# Design review: a minibinder for an exonuclease domain-containing protein

The starting design is a 64-residue minibinder whose helices and a loop lie against an exonuclease domain-containing protein. All structures and binding effects described here are computed, and none has been measured.

Target sequence: MNTIWCDTETTGLEPENSGAFEIALLFARNGKVECERVFHLNPLNETILYHEEAYQTHKVTEEEICSYPPAEVIVPNIAEFLHQAIHVFGDGEKLKFAGYRCNFDYRHLKALFARYNLNLDDYFSCQFDAMDMVKKAVKQNTVPFLANLKLGTVCKSLNIKLENAHTALADIKATRQLCVELYKKGVTL

Starting binder sequence: MSREERMVAYARSSPLVRRAIRALGGDSPEVIRAFGRAQDRNPDKLASELPEEVQRELERERRR

Backbone model:
Amino acid sequence: MNTIWCDTETTGLEPENSGAFEIALLFARNGKVECERVFHLNPLNETILYHEEAYQTHKVTEEEICSYPPAEVIVPNIAEFLHQAIHVFGDGEKLKFAGYRCNFDYRHLKALFARYNLNLDDYFSCQFDAMDMVKKAVKQNTVPFLANLKLGTVCKSLNIKLENAHTALADIKATRQLCVELYKKGVTL
Amino acid sequence: MSREERMVAYARSSPLVRRAIRALGGDSPEVIRAFGRAQDRNPDKLASELPEEVQRELERERRR
Repeated sequence: MNTIWCDTETTGLEPENSGAFEIALLFARNGKVECERVFHLNPLNETILYHEEAYQTHKVTEEEICSYPPAEVIVPNIAEFLHQAIHVFGDGEKLKFAGYRCNFDYRHLKALFARYNLNLDDYFSCQFDAMDMVKKAVKQNTVPFLANLKLGTVCKSLNIKLENAHTALADIKATRQLCVELYKKGVTL
Repeated sequence: MSREERMVAYARSSPLVRRAIRALGGDSPEVIRAFGRAQDRNPDKLASELPEEVQRELERERRR
């Protein structure tokens, strides 16, 4: 199935009061990456706030985020990228949304789209969570003991290099490779 | 559905794509094919970023 791999960096945990400021999208079809793009945007307003706890994860300051292009410009561009994935590179059908704990990213992107009168559900028909493959691999003893299920820990266990950790694009590429390696080891969902 | 049919549907479904195509002289089959080739050469770019590339593809097609 034609797949968008997504990762986001956000100003907080809950999409009703925080927003994505870095969004990486990678379109894959038949095992091949066809296109990819990173979007940076300022999602902040009176209700979408910068939560200091987020700094500990991504080390991007509120000041830097405020320097990014406005969301009202970038969100239509994200929608355009999804449209070209479906119609130019895809087969005209809705896509699979994939990532590591991908519902987190989906909720944030959906809330962002909704604020600009777009519905993310118009582009996607299902989700694929790479963490579910990892959990299954652990249950099946296909991978060594893991201290936790953080992406970096899993990548280290599978000898997948995660350069520039906590950038959305690096995390997508590592997540996709992780699924490839688990599939080779007989793990399927 | 053929690639060309999908490209026509794409042009009709996106205001940004329609605006870009209109600036290039409309949605004739020649323009749609040139747009497809420009996008294939620049897979990570948005339609709004391609007008120069589409114009180059139109020039190549007209020289054949």

The binder's first helix places Met7 and Tyr10 against a target helix around Val88, while its Arg6 hydrogen-bonds to the backbone of target His87 and Gly90. Leu16, in the second helix, meets target Pro76 and Glu80, and Gln39, in the third, meets target Val88 and Phe89. The binder loop from Pro43 to Glu49 runs between the target helix and a strand carrying Glu36 and Arg37.

Each mutant is built on the current lead, the best design so far, and compared with it. Mutations always refer to the binder.

## 1. Arg3 to Glu and Asp44 to Glu

Arg3, in the first helix, grazes target Val88. Asp44, in the loop, rests against target Glu36 and hydrogen-bonds with the strand at Glu36 and Arg37. Computed binding goes down sharply, and no reliable pose remains. A longer acid beside Glu36 may be unfavorable, but the charge reversal at position 3 could also contribute.

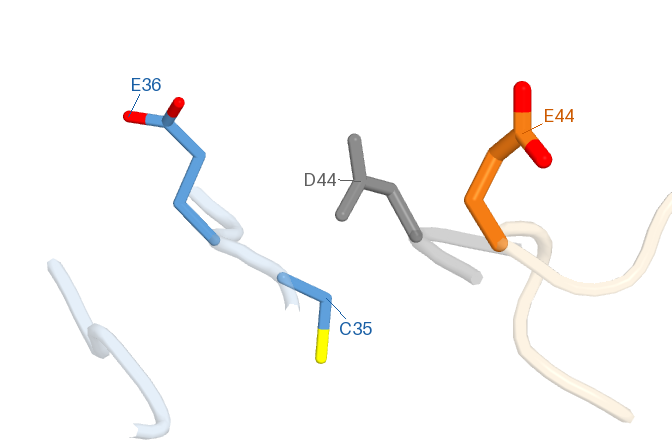
Asp44 to Glu near target Cys35 and Glu36, with the old side chain gray, the new one orange and target residues blue. Each close-up shows one of several predicted models, with close polar atoms joined by dashes; the text counts only contacts that most of the models share.

## 2. Tyr10 to Arg and Pro43 to Val

Tyr10 lies across target His83, Gln84, His87 and Val88, and Pro43 leans on target Phe89. The mutant shows a large drop in computed binding and cannot be placed with confidence. Losing either a broad aromatic face or proline's restraint on the loop could account for this.

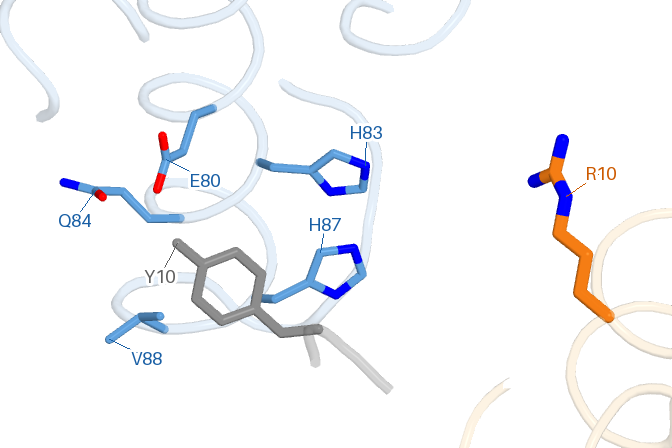
Tyr10 to Arg, overlaid on the earlier pose, with target Glu80, His83, Gln84, His87 and Val88.

## 3. Asp40 to Leu and Asp44 to Lys

Asp40, in the third helix, just reaches target Phe89, while Asp44 sits against the target strand. Computed binding falls steeply, leaving the pose uncertain. Lysine might seem a natural partner for target Glu36, but it may be too long here. Its effect cannot be separated from that of Leu40.

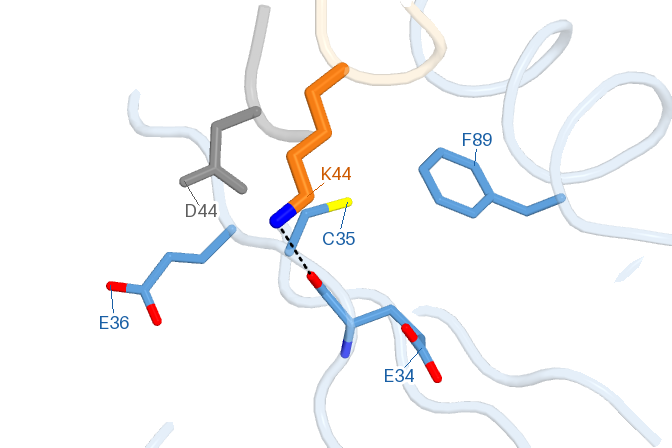
Asp44 to Lys beside target Glu34, Cys35, Glu36 and Phe89.

## 4. Glu49 to Thr

Glu49, in the loop, forms a salt bridge with target Arg37. This mutation alone sends computed binding far down, with no dependable pose. Threonine is short and uncharged, so the salt bridge it cannot make is probably an important anchor.

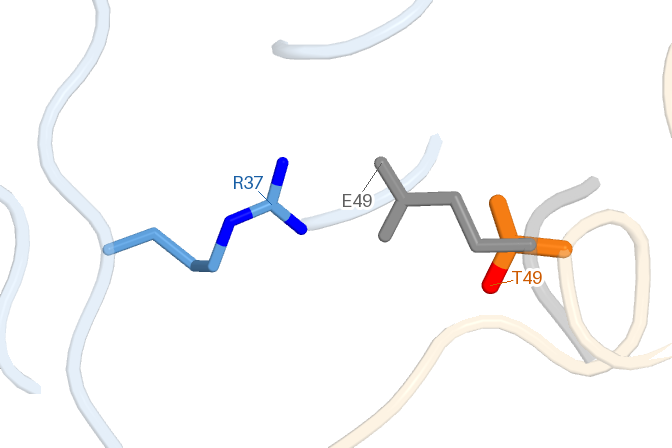
Glu49 to Thr next to target Arg37.

## 5. Leu46 to Met

Leu46 nestles between the target's strand and helix, among Arg37, Asn77, Glu80 and Phe81. Computed binding goes down heavily, and the binder has no clear placement. Methionine is also hydrophobic but is unbranched and more flexible, which suggests that this pocket depends on leucine's shape.

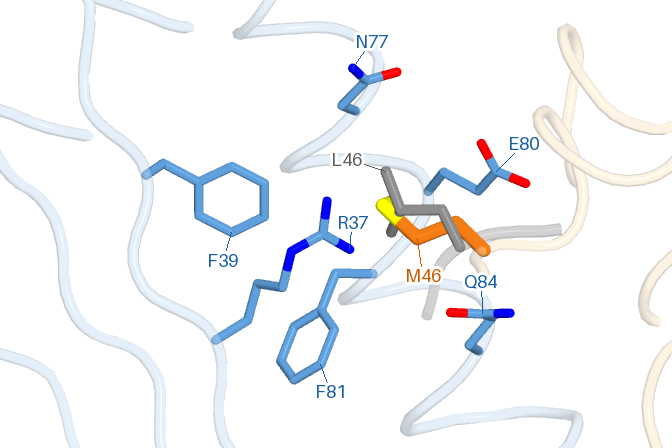
Leu46 to Met among target Arg37, Phe39, Asn77, Glu80, Phe81 and Gln84.

## 6. Tyr10 to Phe and Glu49 to His

Tyr10 covers the target helix around His87, and Glu49 pairs with target Arg37. The loss of computed binding is large, and no trustworthy pose emerges. Since mutant 4 shows that replacing Glu49 can do this alone, the result says little about the tyrosine hydroxyl.

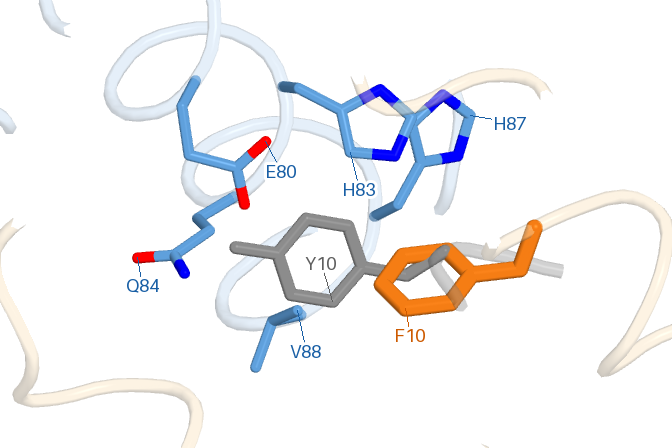
Tyr10 to Phe against target Glu80, His83, Gln84, His87 and Val88.

## 7. Asp44 to Asn

Asp44 touches target Glu36 and hydrogen-bonds to its backbone, while its own backbone bonds to target Arg37. Computed binding goes up, and this mutant becomes the current lead. Asn44 keeps the same contacts. The likely benefit is electrostatic, since the amide preserves size and hydrogen bonding while removing a negative charge beside Glu36.

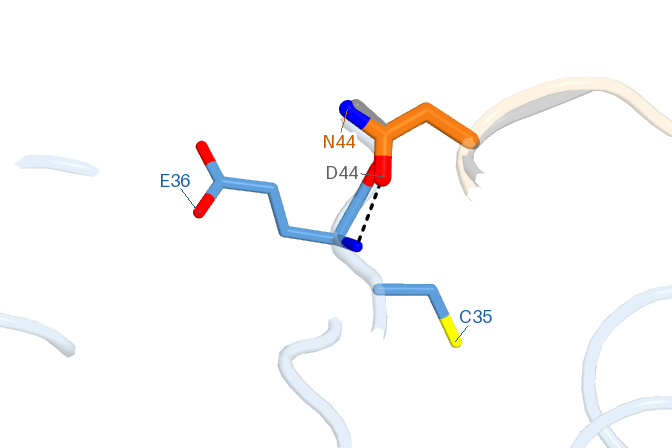
Asp44 to Asn beside target Cys35 and Glu36.

## 8. Arg3 to Glu

Arg3 makes only glancing contact with target Val88. Computed binding goes down, and Glu3 finds no lasting partner. So small a contact hardly explains the loss, though longer-range charge effects might. The decline is milder than in mutant 1, hinting that Glu44 added to the damage there.

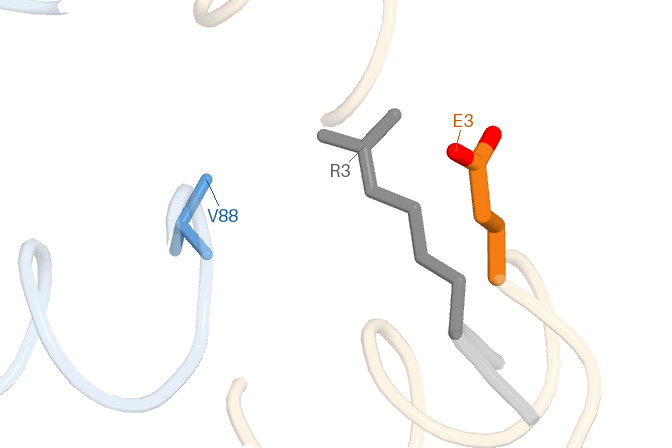
Arg3 to Glu near target Val88.

## 9. Ser48 to Trp

Ser48, in the loop, hydrogen-bonds through its backbone to target Glu80. The mutation lowers computed binding. Trp48 lies against target Asn77 and Glu80, and binder Tyr10 and Ser14 gain hydrogen bonds to Glu80. However, the backbone bonds from binder positions 47 and 48 to Glu80 disappear, as does Arg6's bond to target Gly90. The bulky ring seems to disturb a better arrangement than the one it creates.

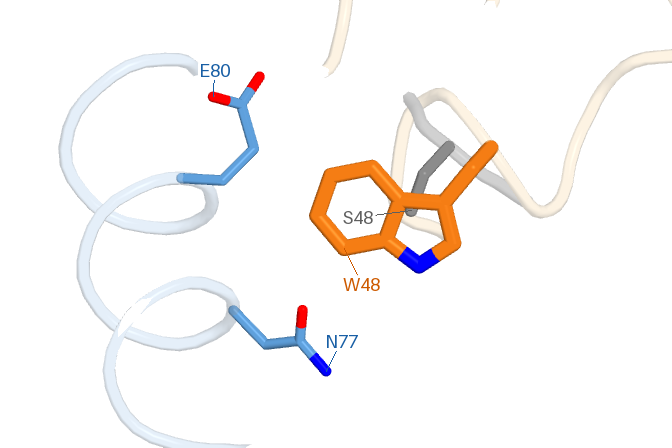
Ser48 to Trp alongside target Asn77 and Glu80.

## 10. Leu16 to Val and Gln39 to Leu

In the current lead, Leu16 contacts target Glu80, and Gln39 contacts target Val88 and Phe89. Computed binding rises, and both mutations are carried forward. Val16 only brushes Glu80, Leu39 settles against target Gln84 and Val88, and binder Arg6 now rests on target His87. A nonpolar side chain beside Val88 is a plausible source of the gain, although neither mutation is tested alone.

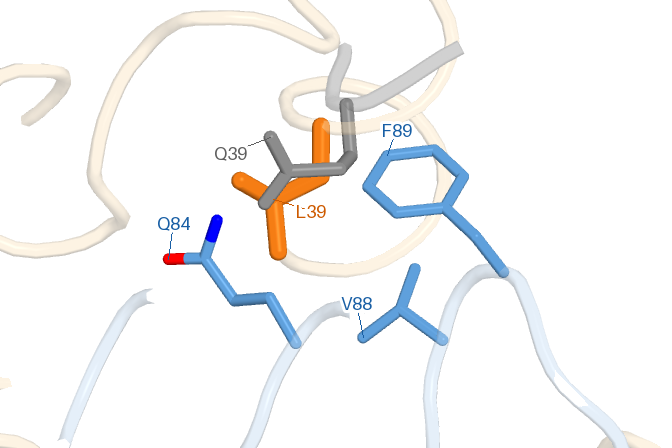
Gln39 to Leu with target Gln84, Val88 and Phe89.

## 11. Met7 to Val and Tyr10 to Val

Met7 presses on target Val88, and Tyr10 spans the helix surface from target His83 to Val88. Down goes computed binding, by a wide margin. Val7 has no stable contact, and Val10 reaches only target His87. Binder Arg3 and Arg6 lean onto Val88, but Arg6 loses its bond to His87 and its contact with target Asp91. The valines appear too short to cover this surface.

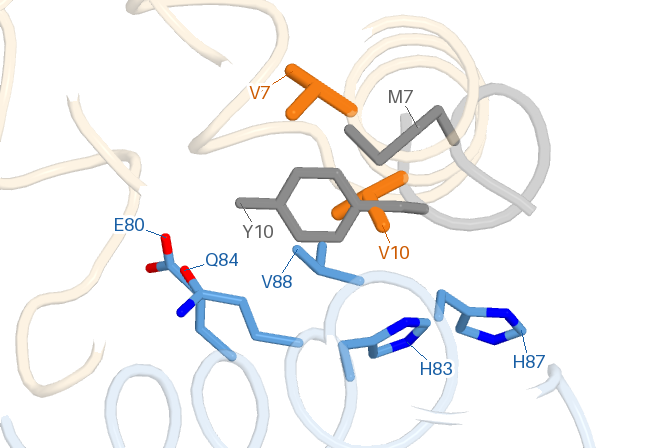
Met7 to Val and Tyr10 to Val opposite target Glu80, His83, Gln84, His87 and Val88.

## 12. Leu39 to Arg and Leu46 to Tyr

Leu39 sits against target Gln84 and Val88, and Leu46 occupies the pocket by target Phe81. Computed binding drops a long way, and the pose becomes unreliable. Tyrosine may overfill a pocket that does not tolerate even methionine, and arginine brings charge to a nonpolar patch. Either could be responsible.

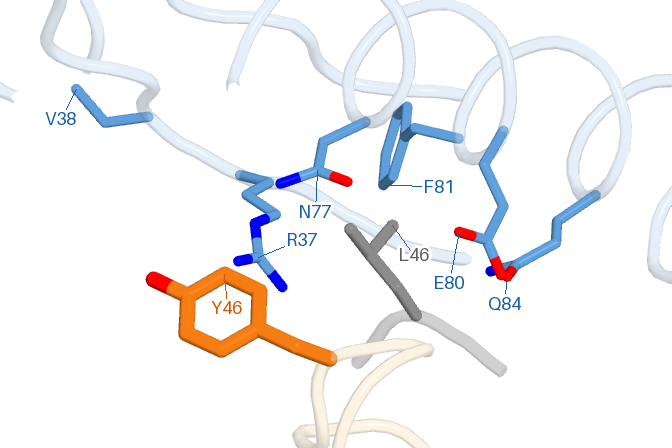
Leu46 to Tyr, overlaid on the earlier pose, with target Arg37, Val38, Asn77, Glu80, Phe81 and Gln84.

## 13. Lys45 to Arg and Leu46 to Gly

Lys45 hydrogen-bonds through its backbone to target Gln84, next to the pocket-filling Leu46. The result is a severe fall in computed binding, without a convincing pose. Glycine would empty the pocket and loosen the loop, making it a likelier cause than the charge-preserving Arg45.

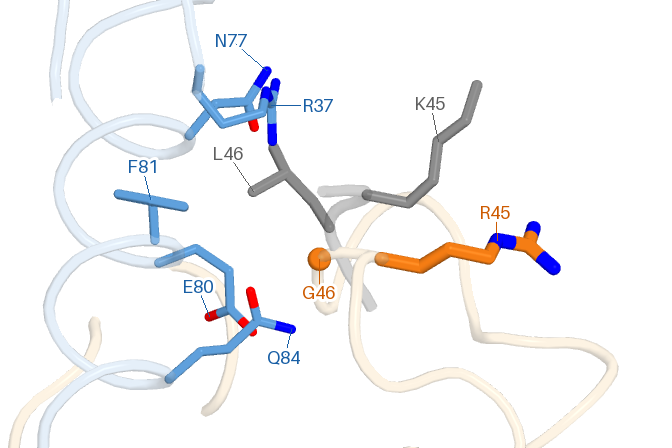
Lys45 to Arg and Leu46 to Gly near target Arg37, Asn77, Glu80, Phe81 and Gln84.

## 14. Tyr10 to Leu and Asn44 to Tyr

Tyr10 lies along the target helix, while Asn44 bonds to the strand at target Glu36. Computed binding goes down greatly, and the binder's position is unresolved. Leucine offers less surface than an aromatic ring, and tyrosine cannot reproduce asparagine's short hydrogen-bonding geometry, so both sites may suffer.

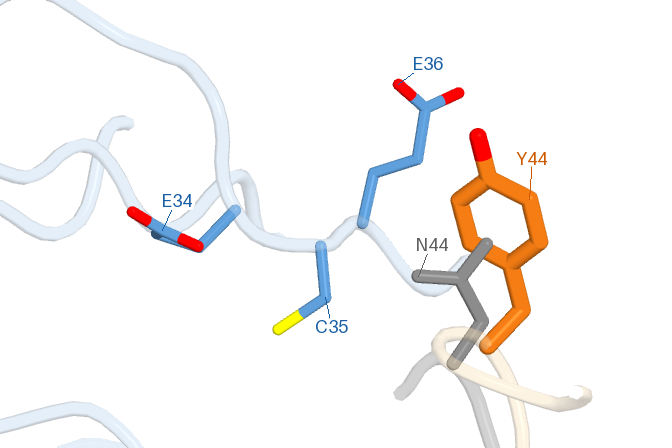
Asn44 to Tyr beside target Glu34, Cys35 and Glu36.

## 15. Tyr10 to Trp and Leu39 to Ile

Tyr10 contacts target His83, Gln84, His87 and Val88, and Leu39 shares Gln84 and Val88. This pair raises computed binding and becomes the current lead. Trp10 keeps the tyrosine's partners, while Ile39 shifts to target Val88 and Phe89. Binder Arg6 stops resting on target His87, and Leu46 loses touch with target Arg37. The larger ring may cover the helix better, though the gain belongs to the pair.

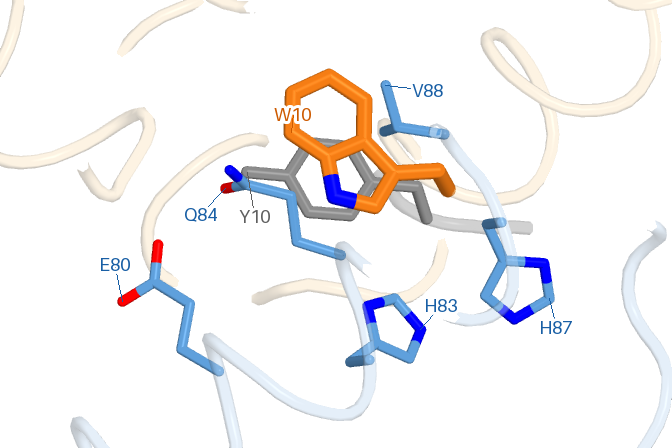
Tyr10 to Trp against target Glu80, His83, Gln84, His87 and Val88.

## 16. Ser13 to Arg and Glu49 to Tyr

In the current lead, Ser13 of the first helix hydrogen-bonds to target His83, and Glu49 holds target Arg37. Computed binding is much lower, with no credible pose. As in mutants 4 and 6, losing the acid at position 49 could suffice, leaving the effect of Arg13 unknown.

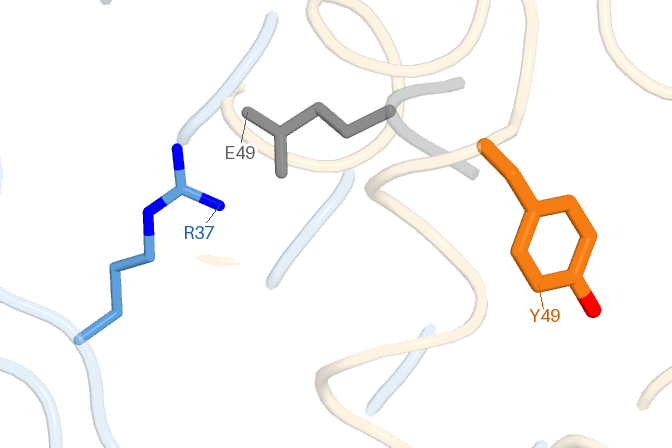
Glu49 to Tyr, overlaid on the earlier pose, near target Arg37.

## 17. Val16 to Leu and Ile39 to Leu

Val16 skims target Glu80, and Ile39 lies on target Val88 and Phe89. Computed binding goes up, and both leucines enter the current lead. Leu16 reaches target Pro76, and Leu39 returns to target Gln84 and Val88. Binder Arg6, Ser13 and Val17 also gain packing against target His87, His83 and Glu80, respectively. The binder seems to sit more snugly, which suggests that Val16 and Ile39 were not needed for the earlier gains.

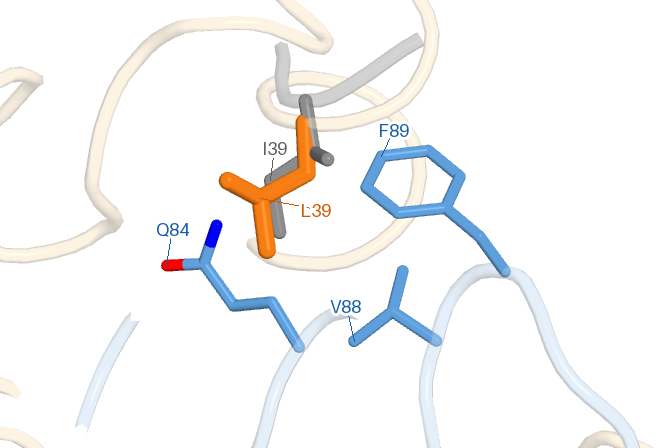
Ile39 to Leu with target Gln84, Val88 and Phe89.

## 18. Arg3 to Leu and Lys45 to Gln

Arg3 lightly touches target Val88, and Lys45 bonds through its backbone to target Gln84. Computed binding declines sharply, and no pose is well supported. These contacts do not explain the result, since glutamine can make the same backbone bond. Both mutations remove positive charge, which may matter near the target's acidic residues.

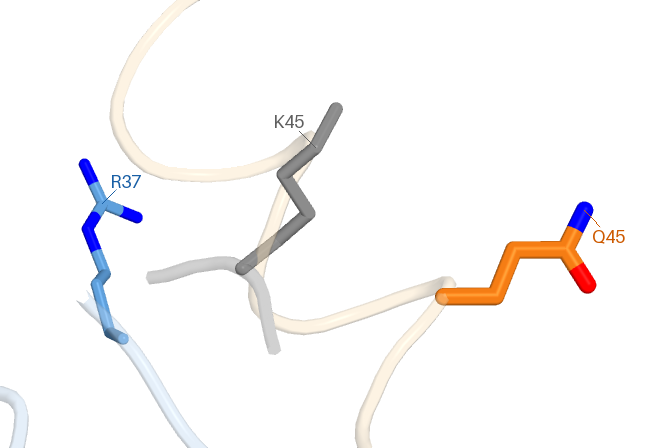
Lys45 to Gln, overlaid on the earlier pose, near target Arg37.

## The best design and what the target favors

Mutant 17 is the best overall, with a confidently predicted interface and computed binding far above that of the start. Its net mutations are Tyr10 to Trp, Gln39 to Leu and Asp44 to Asn.

Final binder sequence: MSREERMVAWARSSPLVRRAIRALGGDSPEVIRAFGRALDRNPNKLASELPEEVQRELERERRR

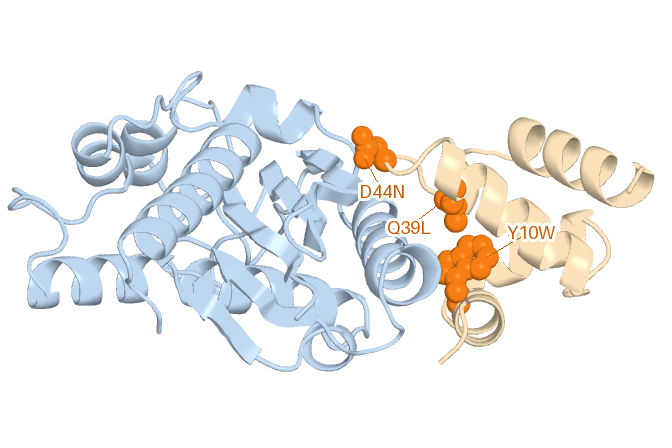
The final complex, with the target pale blue, the binder pale orange and side chains that differ from the start as orange spheres.

The predictions favor a closely fitted binder loop. Leu46 fills the pocket by target Phe81, Glu49 supplies an acid for target Arg37, and a small neutral amide at position 44 bonds to the strand beside target Glu36. A small residue at position 48 appears to preserve the loop's backbone bonds to target Glu80. The support here is the most direct, since each of these positions is tested alone.

Along the target helix, the predictions favor a large aromatic at binder position 10, over His83 to Val88, and leucines at positions 16 and 39, against target Pro76 and Val88. That evidence comes from paired mutations. Binder Arg6, Met7, Ser13 and Pro43 also contribute contacts, though their individual importance is untested.

On the same computed evidence, a binder should avoid losing the acid at 49, reshaping Leu46, adding bulk at 48, or placing an acid at 3 or 44. Long side chains at 44 and shorter ones at 7 and 10 also look unfavorable, with less certainty.